Substitutions in a minibinder against CheD

The starting design is a minibinder of 63 residues that lays its third strand alongside a strand of its target, the probable chemoreceptor glutamine deamidase CheD from Bacteria candidate phyla. All structures and outcomes here come from computed predictions, not from measurements of affinity.

Target sequence: MNNNISINTGEAATSKGSGVLETSGIGSCLVIILFDEKTNVGGMAHAMLPSRKSVANEQNMNKSAKYVDEAIDILVDDINKLGGDINNLKARIIGGAKMFKILSGDNRGIGFNNIEAAKKKLREVGIMIDSEDTGGTVGRIVKLDIKNGLIEVVKRM

Starting design: SYSDNLPKNVIQIPIIKQLAKNLYRVIFIYYNIKKKKVLARDILILRKKEFIKVIKKIKKQQQ

Co-folded model of the target and the binder:
């Protein structure tokens, strides 16, 4: 009847008109949502690392949603195949929790780097960020209802 | 976060419930009054210490 599509770390999914995309366990990982309100085509990715440069020994030559920049490319391509239009896309980014202070006084971590990579990539492809729910130290559960673009975020603090 | 800087035509509606001793749920509904549409919901499951902080912030915004 109603189909929830669970998105694991390193995965992405897209849908048109209906479906509920859901992901959880988003510590330092970043959830990226792209949605076209005119066609009700959208998607969600659960990325782990900023880019392929984060991993010296990556052997897979195919694009992977594990990487923020590639996850955005995958979502855009898949949305376009479903009839969405990049010019209508709005982005929301969720996650990128900070672990704890680093002794050097530099508090940059994987979460911060994921957030910055998403902002850079979205600017490069011309997609406006509609909202963000990033940083902090909490786990999050995120749902996107493709029928209407409604986003729900659950936090425990 | 919407809670700090609401977009134009968007209001925040809080719904508060105590779930158990020392456990609270606050739902923030973000409603666009021009489009007459719910845009998002934030669901916070809060222990007492964090709940008190959230309630104080809500009271300040209402004054």

The binder's Arg41, Ile43, Ile45 and Arg47 form backbone hydrogen bonds with the target's Ile151, Val153, Lys155 and Met157. The binder's Leu44, Leu46 and Glu50 gather around that methionine, and its Tyr2 rests on target Ser131. Salt bridges join binder Arg41 to target Glu152, and binder Lys35 to target Glu37. Each trial alters the best binder so far, the incumbent, and is compared with it.

Problem: What happens when K35E, in a loop, is combined with L44F, in the third strand?

Solution: The pair is predicted to be neutral, and the starting design stays. Glu35 loses the salt bridge to target Glu37. In an altered pose, Phe44 meets the target's Gly27, Ser28, Ala97 and Met99, whereas Leu44 lay against Lys155 and Met157. A similar rank can thus conceal a different interface.

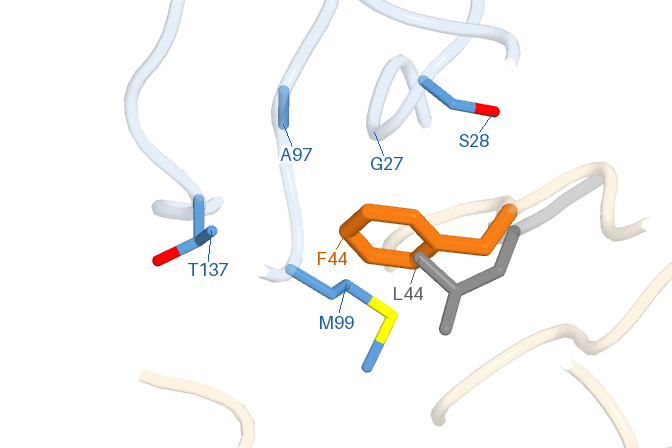
L44F by target Gly27, Ser28, Ala97 and Met99, with the old binder laid onto the new pose, the old side chain gray, the new one orange and target residues blue. Each close-up shows one of several predicted models, with close polar atoms joined by dashes; some don't hold up in repeat predictions, and the text doesn't count them.

Problem: How do S1N, at the amino terminus, and V38D, in the third strand, fare together?

Solution: The variant ranks about level and is not kept. Asn1 grazes the target's Glu132, Asp133, Thr134 and Lys155, where serine grazed only Glu132. Position 38 merely brushes target Leu150 either way, although binder Arg41 now leans on that leucine. Such faint contacts probably count for little.

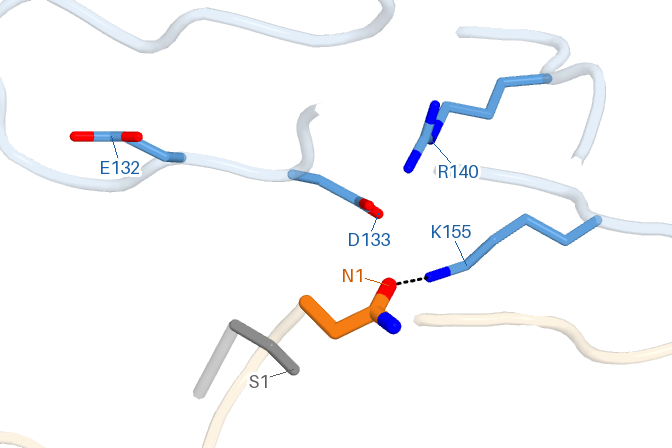
S1N near target Glu132, Asp133, Arg140 and Lys155.

Problem: What do the neighboring third-strand substitutions L39W and A40S do?

Solution: They are predicted to improve binding, and both enter the incumbent. Leu39 and Ala40 only skimmed the target. The broad ring of Trp39 now lies against the target's Arg92, Asp130 and Ser131, while Ser40 hydrogen-bonds to Arg92 and the backbone of Ile151. Both changes plausibly firm up a loose patch, but this trial cannot divide the credit.

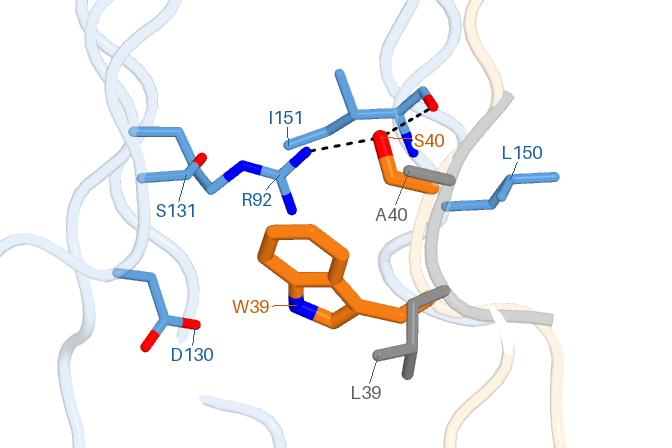
L39W and A40S with target Arg92, Asp130, Ser131 and Ile151.

Problem: What follows from P7F, in a loop, together with E50P, in the helix?

Solution: The variant ranks far lower and is dropped. Pro7 lightly touched target Asp130 and Glu50 rested on target Met157, but now the binder cannot be placed reliably. Proline may disturb the helix, or its removal may loosen the loop; the two effects cannot be separated here.

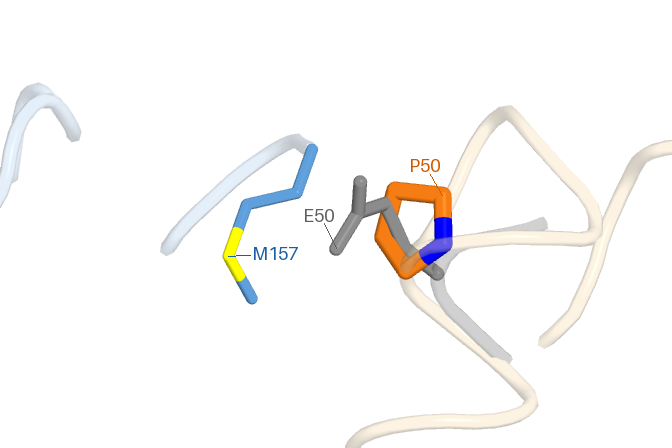
E50P by target Met157, with the variant laid onto the earlier pose.

Problem: How does D42E, one extra methylene in a third-strand side chain, affect the design?

Solution: It ranks higher and becomes the incumbent. Like aspartate, Glu42 sits near the target's negatively charged Asp133, but it also forms a salt bridge with target Lys155, presumably thanks to its longer reach. Elsewhere, binder Arg41 gains packing against target Glu152, while binder Trp39 loses its packing against target Asp130.

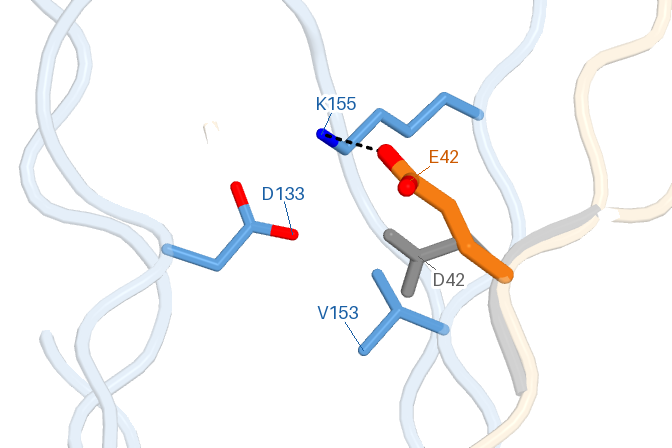
D42E with target Asp133, Val153 and Lys155.

Problem: What is the effect of R41L, in the same strand?

Solution: It is predicted to impair binding, so arginine stays. Leu41 keeps the backbone bonds to the target's Ile151 and Val153 and lies against Leu150 and Glu152, but it cannot form the salt bridge to Glu152. Nonpolar contact apparently does not replace that charge pair.

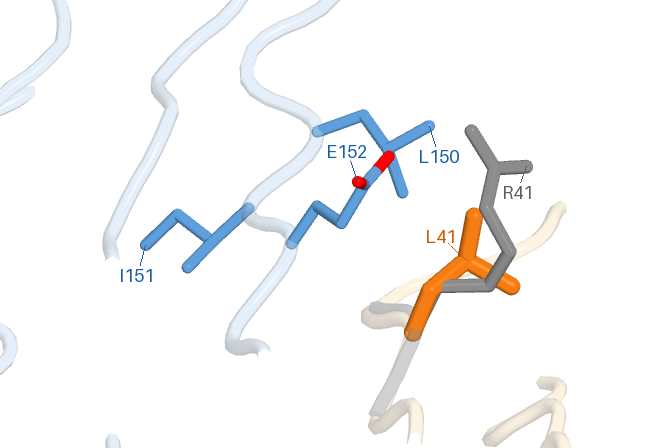
R41L beside target Leu150, Ile151 and Glu152.

Problem: How does the design respond to I43K, in the third strand, with E50L, in the helix?

Solution: The pair is predicted to be severely damaging and is discarded. Lys43 retains the backbone bonds and the contact with target Val154, but loses isoleucine's contact with target Glu152. Leu50 touches target Met157 as glutamate did. Losing a branched, strand-favoring side chain at position 43 may matter, though either substitution could be responsible.

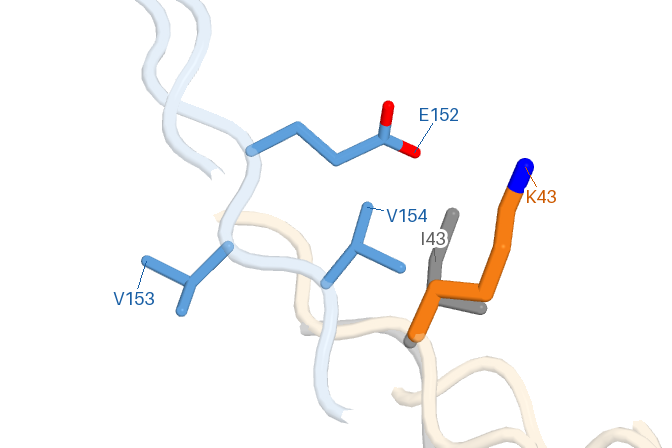
I43K with target Glu152, Val153 and Val154.

Problem: What does the charge reversal E42R do in the third strand?

Solution: The design ranks much lower, and Glu42 remains. No dependable pose emerges, so the explanation rests on the old contacts. Arginine might suit target Asp133, but it removes the salt bridge to target Lys155 and would put a positive charge beside that lysine.

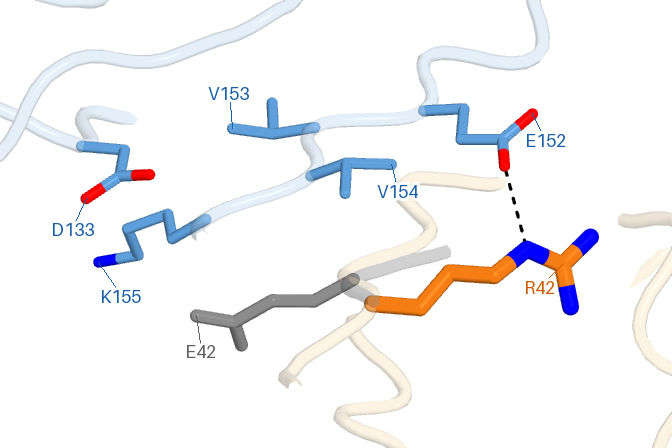
E42R near target Asp133, Glu152 and Lys155.

Problem: What comes of R41A, which trims a third-strand side chain to a methyl group?

Solution: It is predicted to be strongly deleterious and is not kept. The backbone bonds survive, but both the salt bridge and the packing with target Glu152 vanish, and binder Ile43 loses touch with that glutamate too. Leucine preserved the packing, which may explain its smaller penalty.

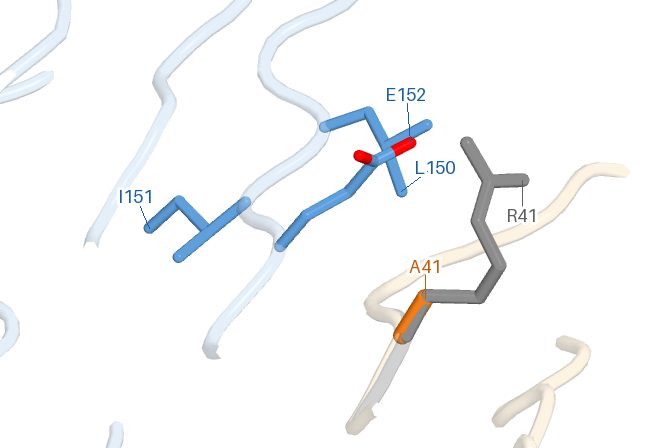
R41A beside target Leu150, Ile151 and Glu152.

Problem: Where does I45Y, farther along the strand, leave the design?

Solution: It is predicted to be tolerated, without displacing the incumbent. Tyr45 keeps the backbone bonds to the target's Lys155 and Met157 and the contact with Arg156, and it also reaches Val154. Binder Trp39 regains its packing against target Asp130. These extra contacts bring no evident advantage.

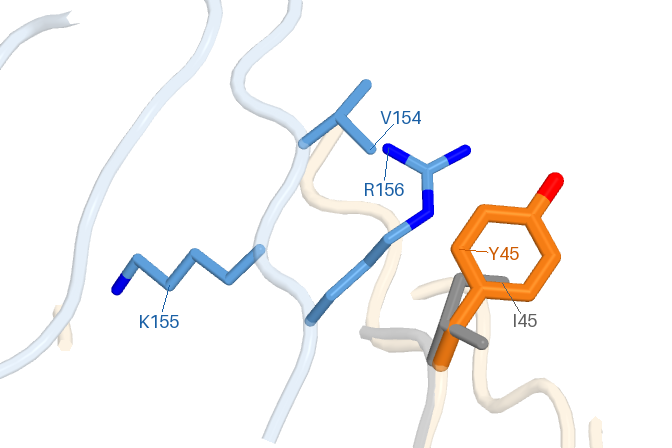
I45Y with target Val154, Lys155 and Arg156.

Problem: What happens when Y2F removes a hydroxyl from the amino-terminal loop?

Solution: The substitution is predicted to be beneficial and is carried forward. In the incumbent, Tyr2 touched the target's Ser131 and Asp133; Phe2 adds Glu132 and Val153. Binder Ser1 gains a backbone hydrogen bond to target Asp133, while binder Ser40 loses its bond to the backbone of target Ile151. Without a hydroxyl to accommodate, the ring may settle more snugly.

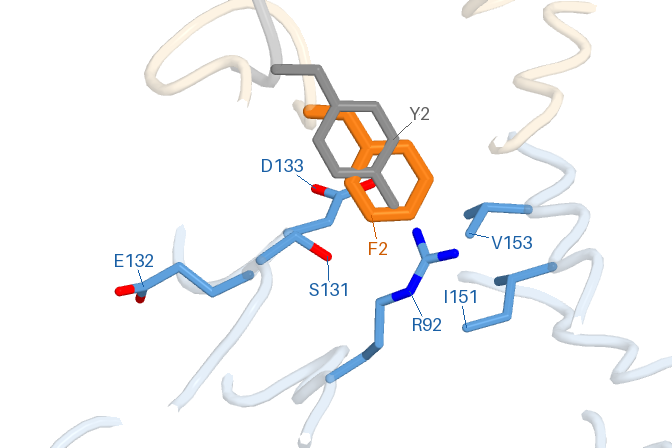
Y2F with target Ser131, Glu132, Asp133 and Val153.

Problem: How does I58L, in the helix, fare?

Solution: The rank is essentially unchanged, and Ile58 stays. Neither isomer makes lasting contact with the target, so the exchange probably leaves the interface alone.

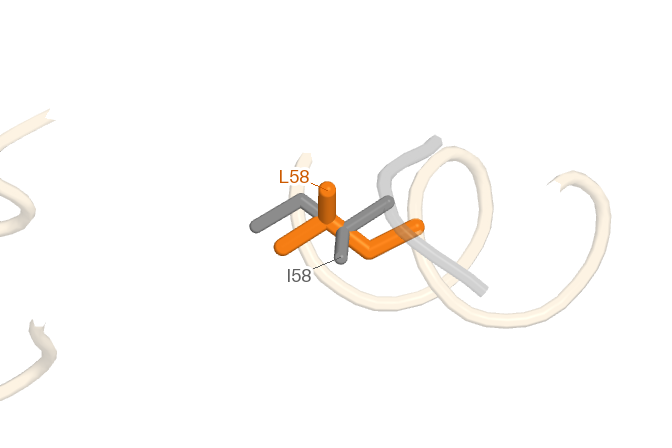
I58L, with no target residue close enough to draw.

Problem: What does I27T do in the binder's second strand?

Solution: It is predicted to be neutral and is not adopted. Threonine is smaller and more polar than isoleucine, but neither engages the target consistently, and the binder seems to accommodate both.

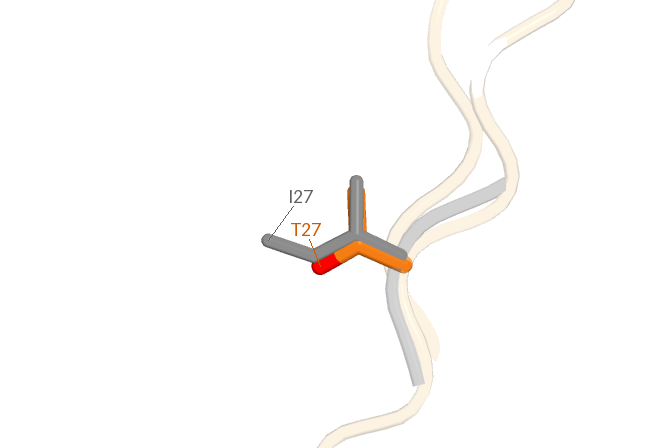
I27T, with no target residue within drawing distance.

Problem: What results when I43F puts an aromatic ring in the third strand?

Solution: The variant ranks far lower, leaving the incumbent in place. Ile43 fitted against the target's Glu152 and Val154 while its backbone bonded to Val153 and Lys155. With phenylalanine, the binder's placement becomes uncertain. The ring may be too bulky for this spot in the middle of the paired strands.

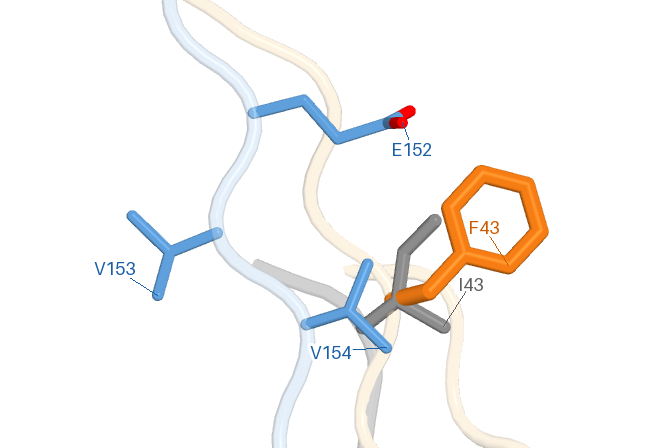
I43F by target Glu152, Val153 and Val154, with the variant laid onto the earlier pose.

Problem: What if W39L restores the original residue at this third-strand position?

Solution: The reversion is predicted to impair binding greatly, so tryptophan stays. In the incumbent, Trp39 lies against the target's Arg92 and Ser131 and hydrogen-bonds to Asp130; Leu39 offers only a backbone hydrogen bond to Arg92. Binder Ser40 loses its bond to Arg92, and binder Phe2 parts from target Asp133 and Val153. New packing by Ser40 on target Ile151 and by Glu42 on target Lys155 does not compensate. The tryptophan therefore matters in its own right, perhaps partly by positioning other binder residues.

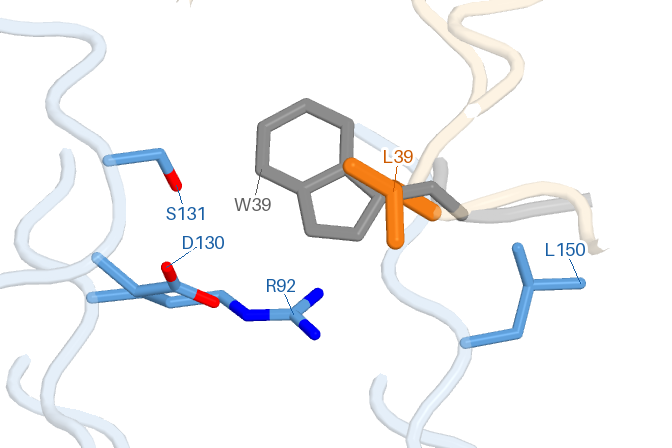
W39L with target Arg92, Asp130, Ser131 and Leu150.

Problem: What is the effect of E50I, in the helix?

Solution: It is predicted to be highly deleterious and is dropped. The pose changes, with Ile50 against target Asn148, whereas Glu50 lay against target Met157. Every variant that replaces Glu50 ranks far lower, but only this one isolates the position. The contacts do not explain the preference for glutamate.

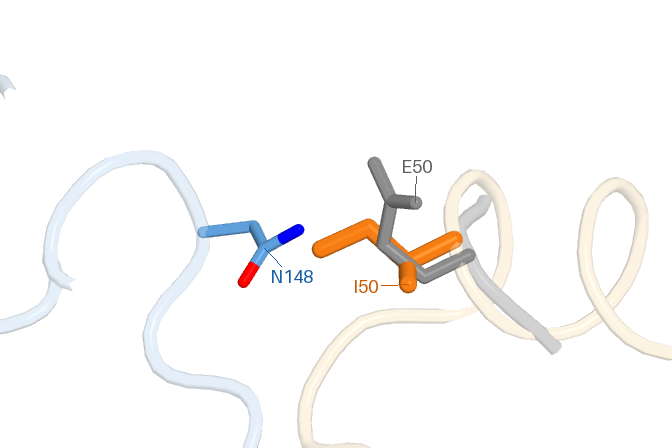
E50I by target Asn148, with the old binder laid onto the new pose.

Problem: How does the third strand take R41Y?

Solution: The design ranks much lower, and Arg41 is retained. Tyr41 preserves the backbone bonds, rests on the target's Leu150 and Glu152, and even hydrogen-bonds to Glu152. Like leucine and alanine, however, it lacks the salt bridge, which suggests that positive charge is important here.

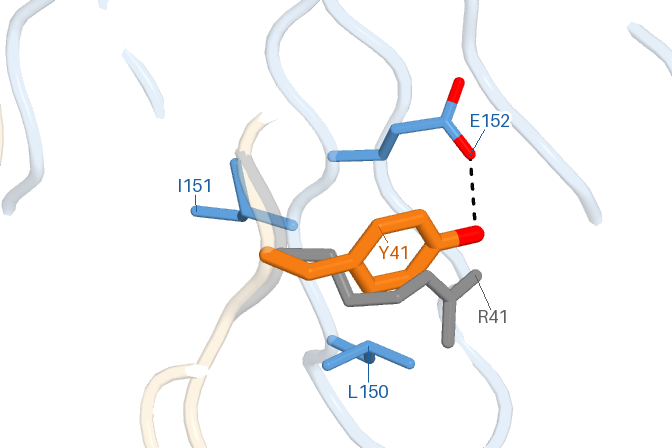
R41Y beside target Leu150, Ile151 and Glu152.

Problem: What happens when L44K adds a positive charge to the third strand?

Solution: It ranks lower and is set aside. Leu44 lay against the target's Lys155 and Met157. Lys44 still touches Lys155, but brings a like charge close to it and gives up the methionine. Repulsion and lost nonpolar contact may both contribute.

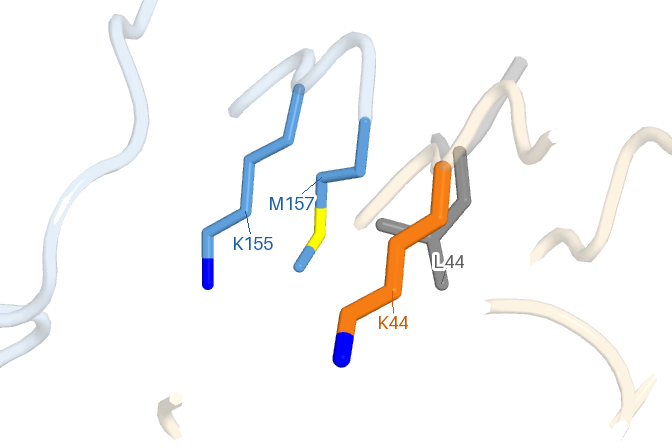
L44K with target Lys155 and Met157.

Problem: What does R47K, in the same strand, do to the design?

Solution: It is predicted to be tolerated, and the incumbent stands. Both residues bond to target Met157 backbone to backbone, an interaction that exchanging one basic side chain for another would be expected to preserve.

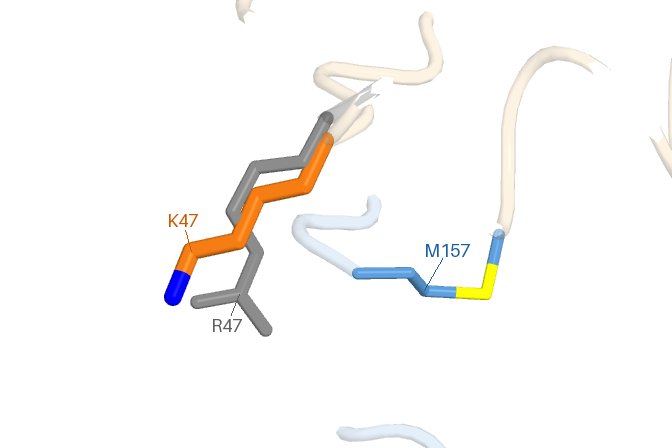
R47K beside target Met157.

The best design overall carries Y2F, L39W, A40S and D42E. It ranks far higher than the starting design, and its interface is predicted with confidence.

Final design: SFSDNLPKNVIQIPIIKQLAKNLYRVIFIYYNIKKKKVWSREILILRKKEFIKVIKKIKKQQQ

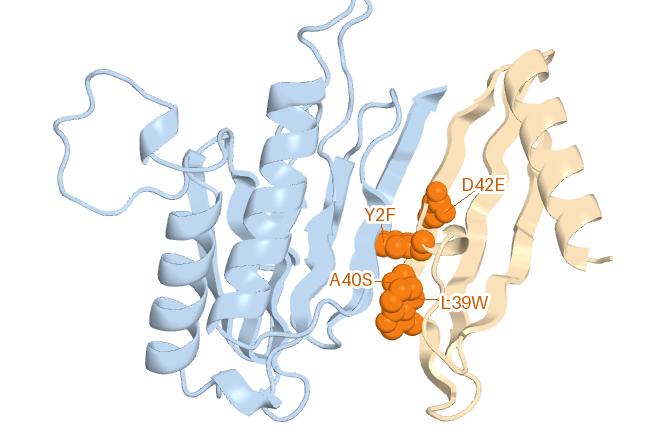
The whole final complex, with the target pale blue, the binder pale orange and the side chains that differ from the start as orange spheres.

The predictions favor a binder that pairs a strand with the target from Ile151 to Met157, through the backbone of binder positions 41, 43, 45 and 47. That pairing needs suitable side chains: arginine at 41 for target Glu152, glutamate at 42 to reach target Lys155, a compact branched isoleucine at 43, and a nonpolar residue such as leucine at 44. They also favor tryptophan at 39, accompanied by serine at 40, against target Arg92, and phenylalanine at 2 over the target's Ser131 to Asp133 and Val153. Glutamate at binder position 50 is best retained, although the reason is unclear.

Binder positions 27, 45, 47 and 58 accept the substitutions tried without predicted gain. The predictions argue against removing the charge at 41, placing a positive charge at 42 or 44, putting a bulky ring at 43, or giving up the large aromatic side chain at 39.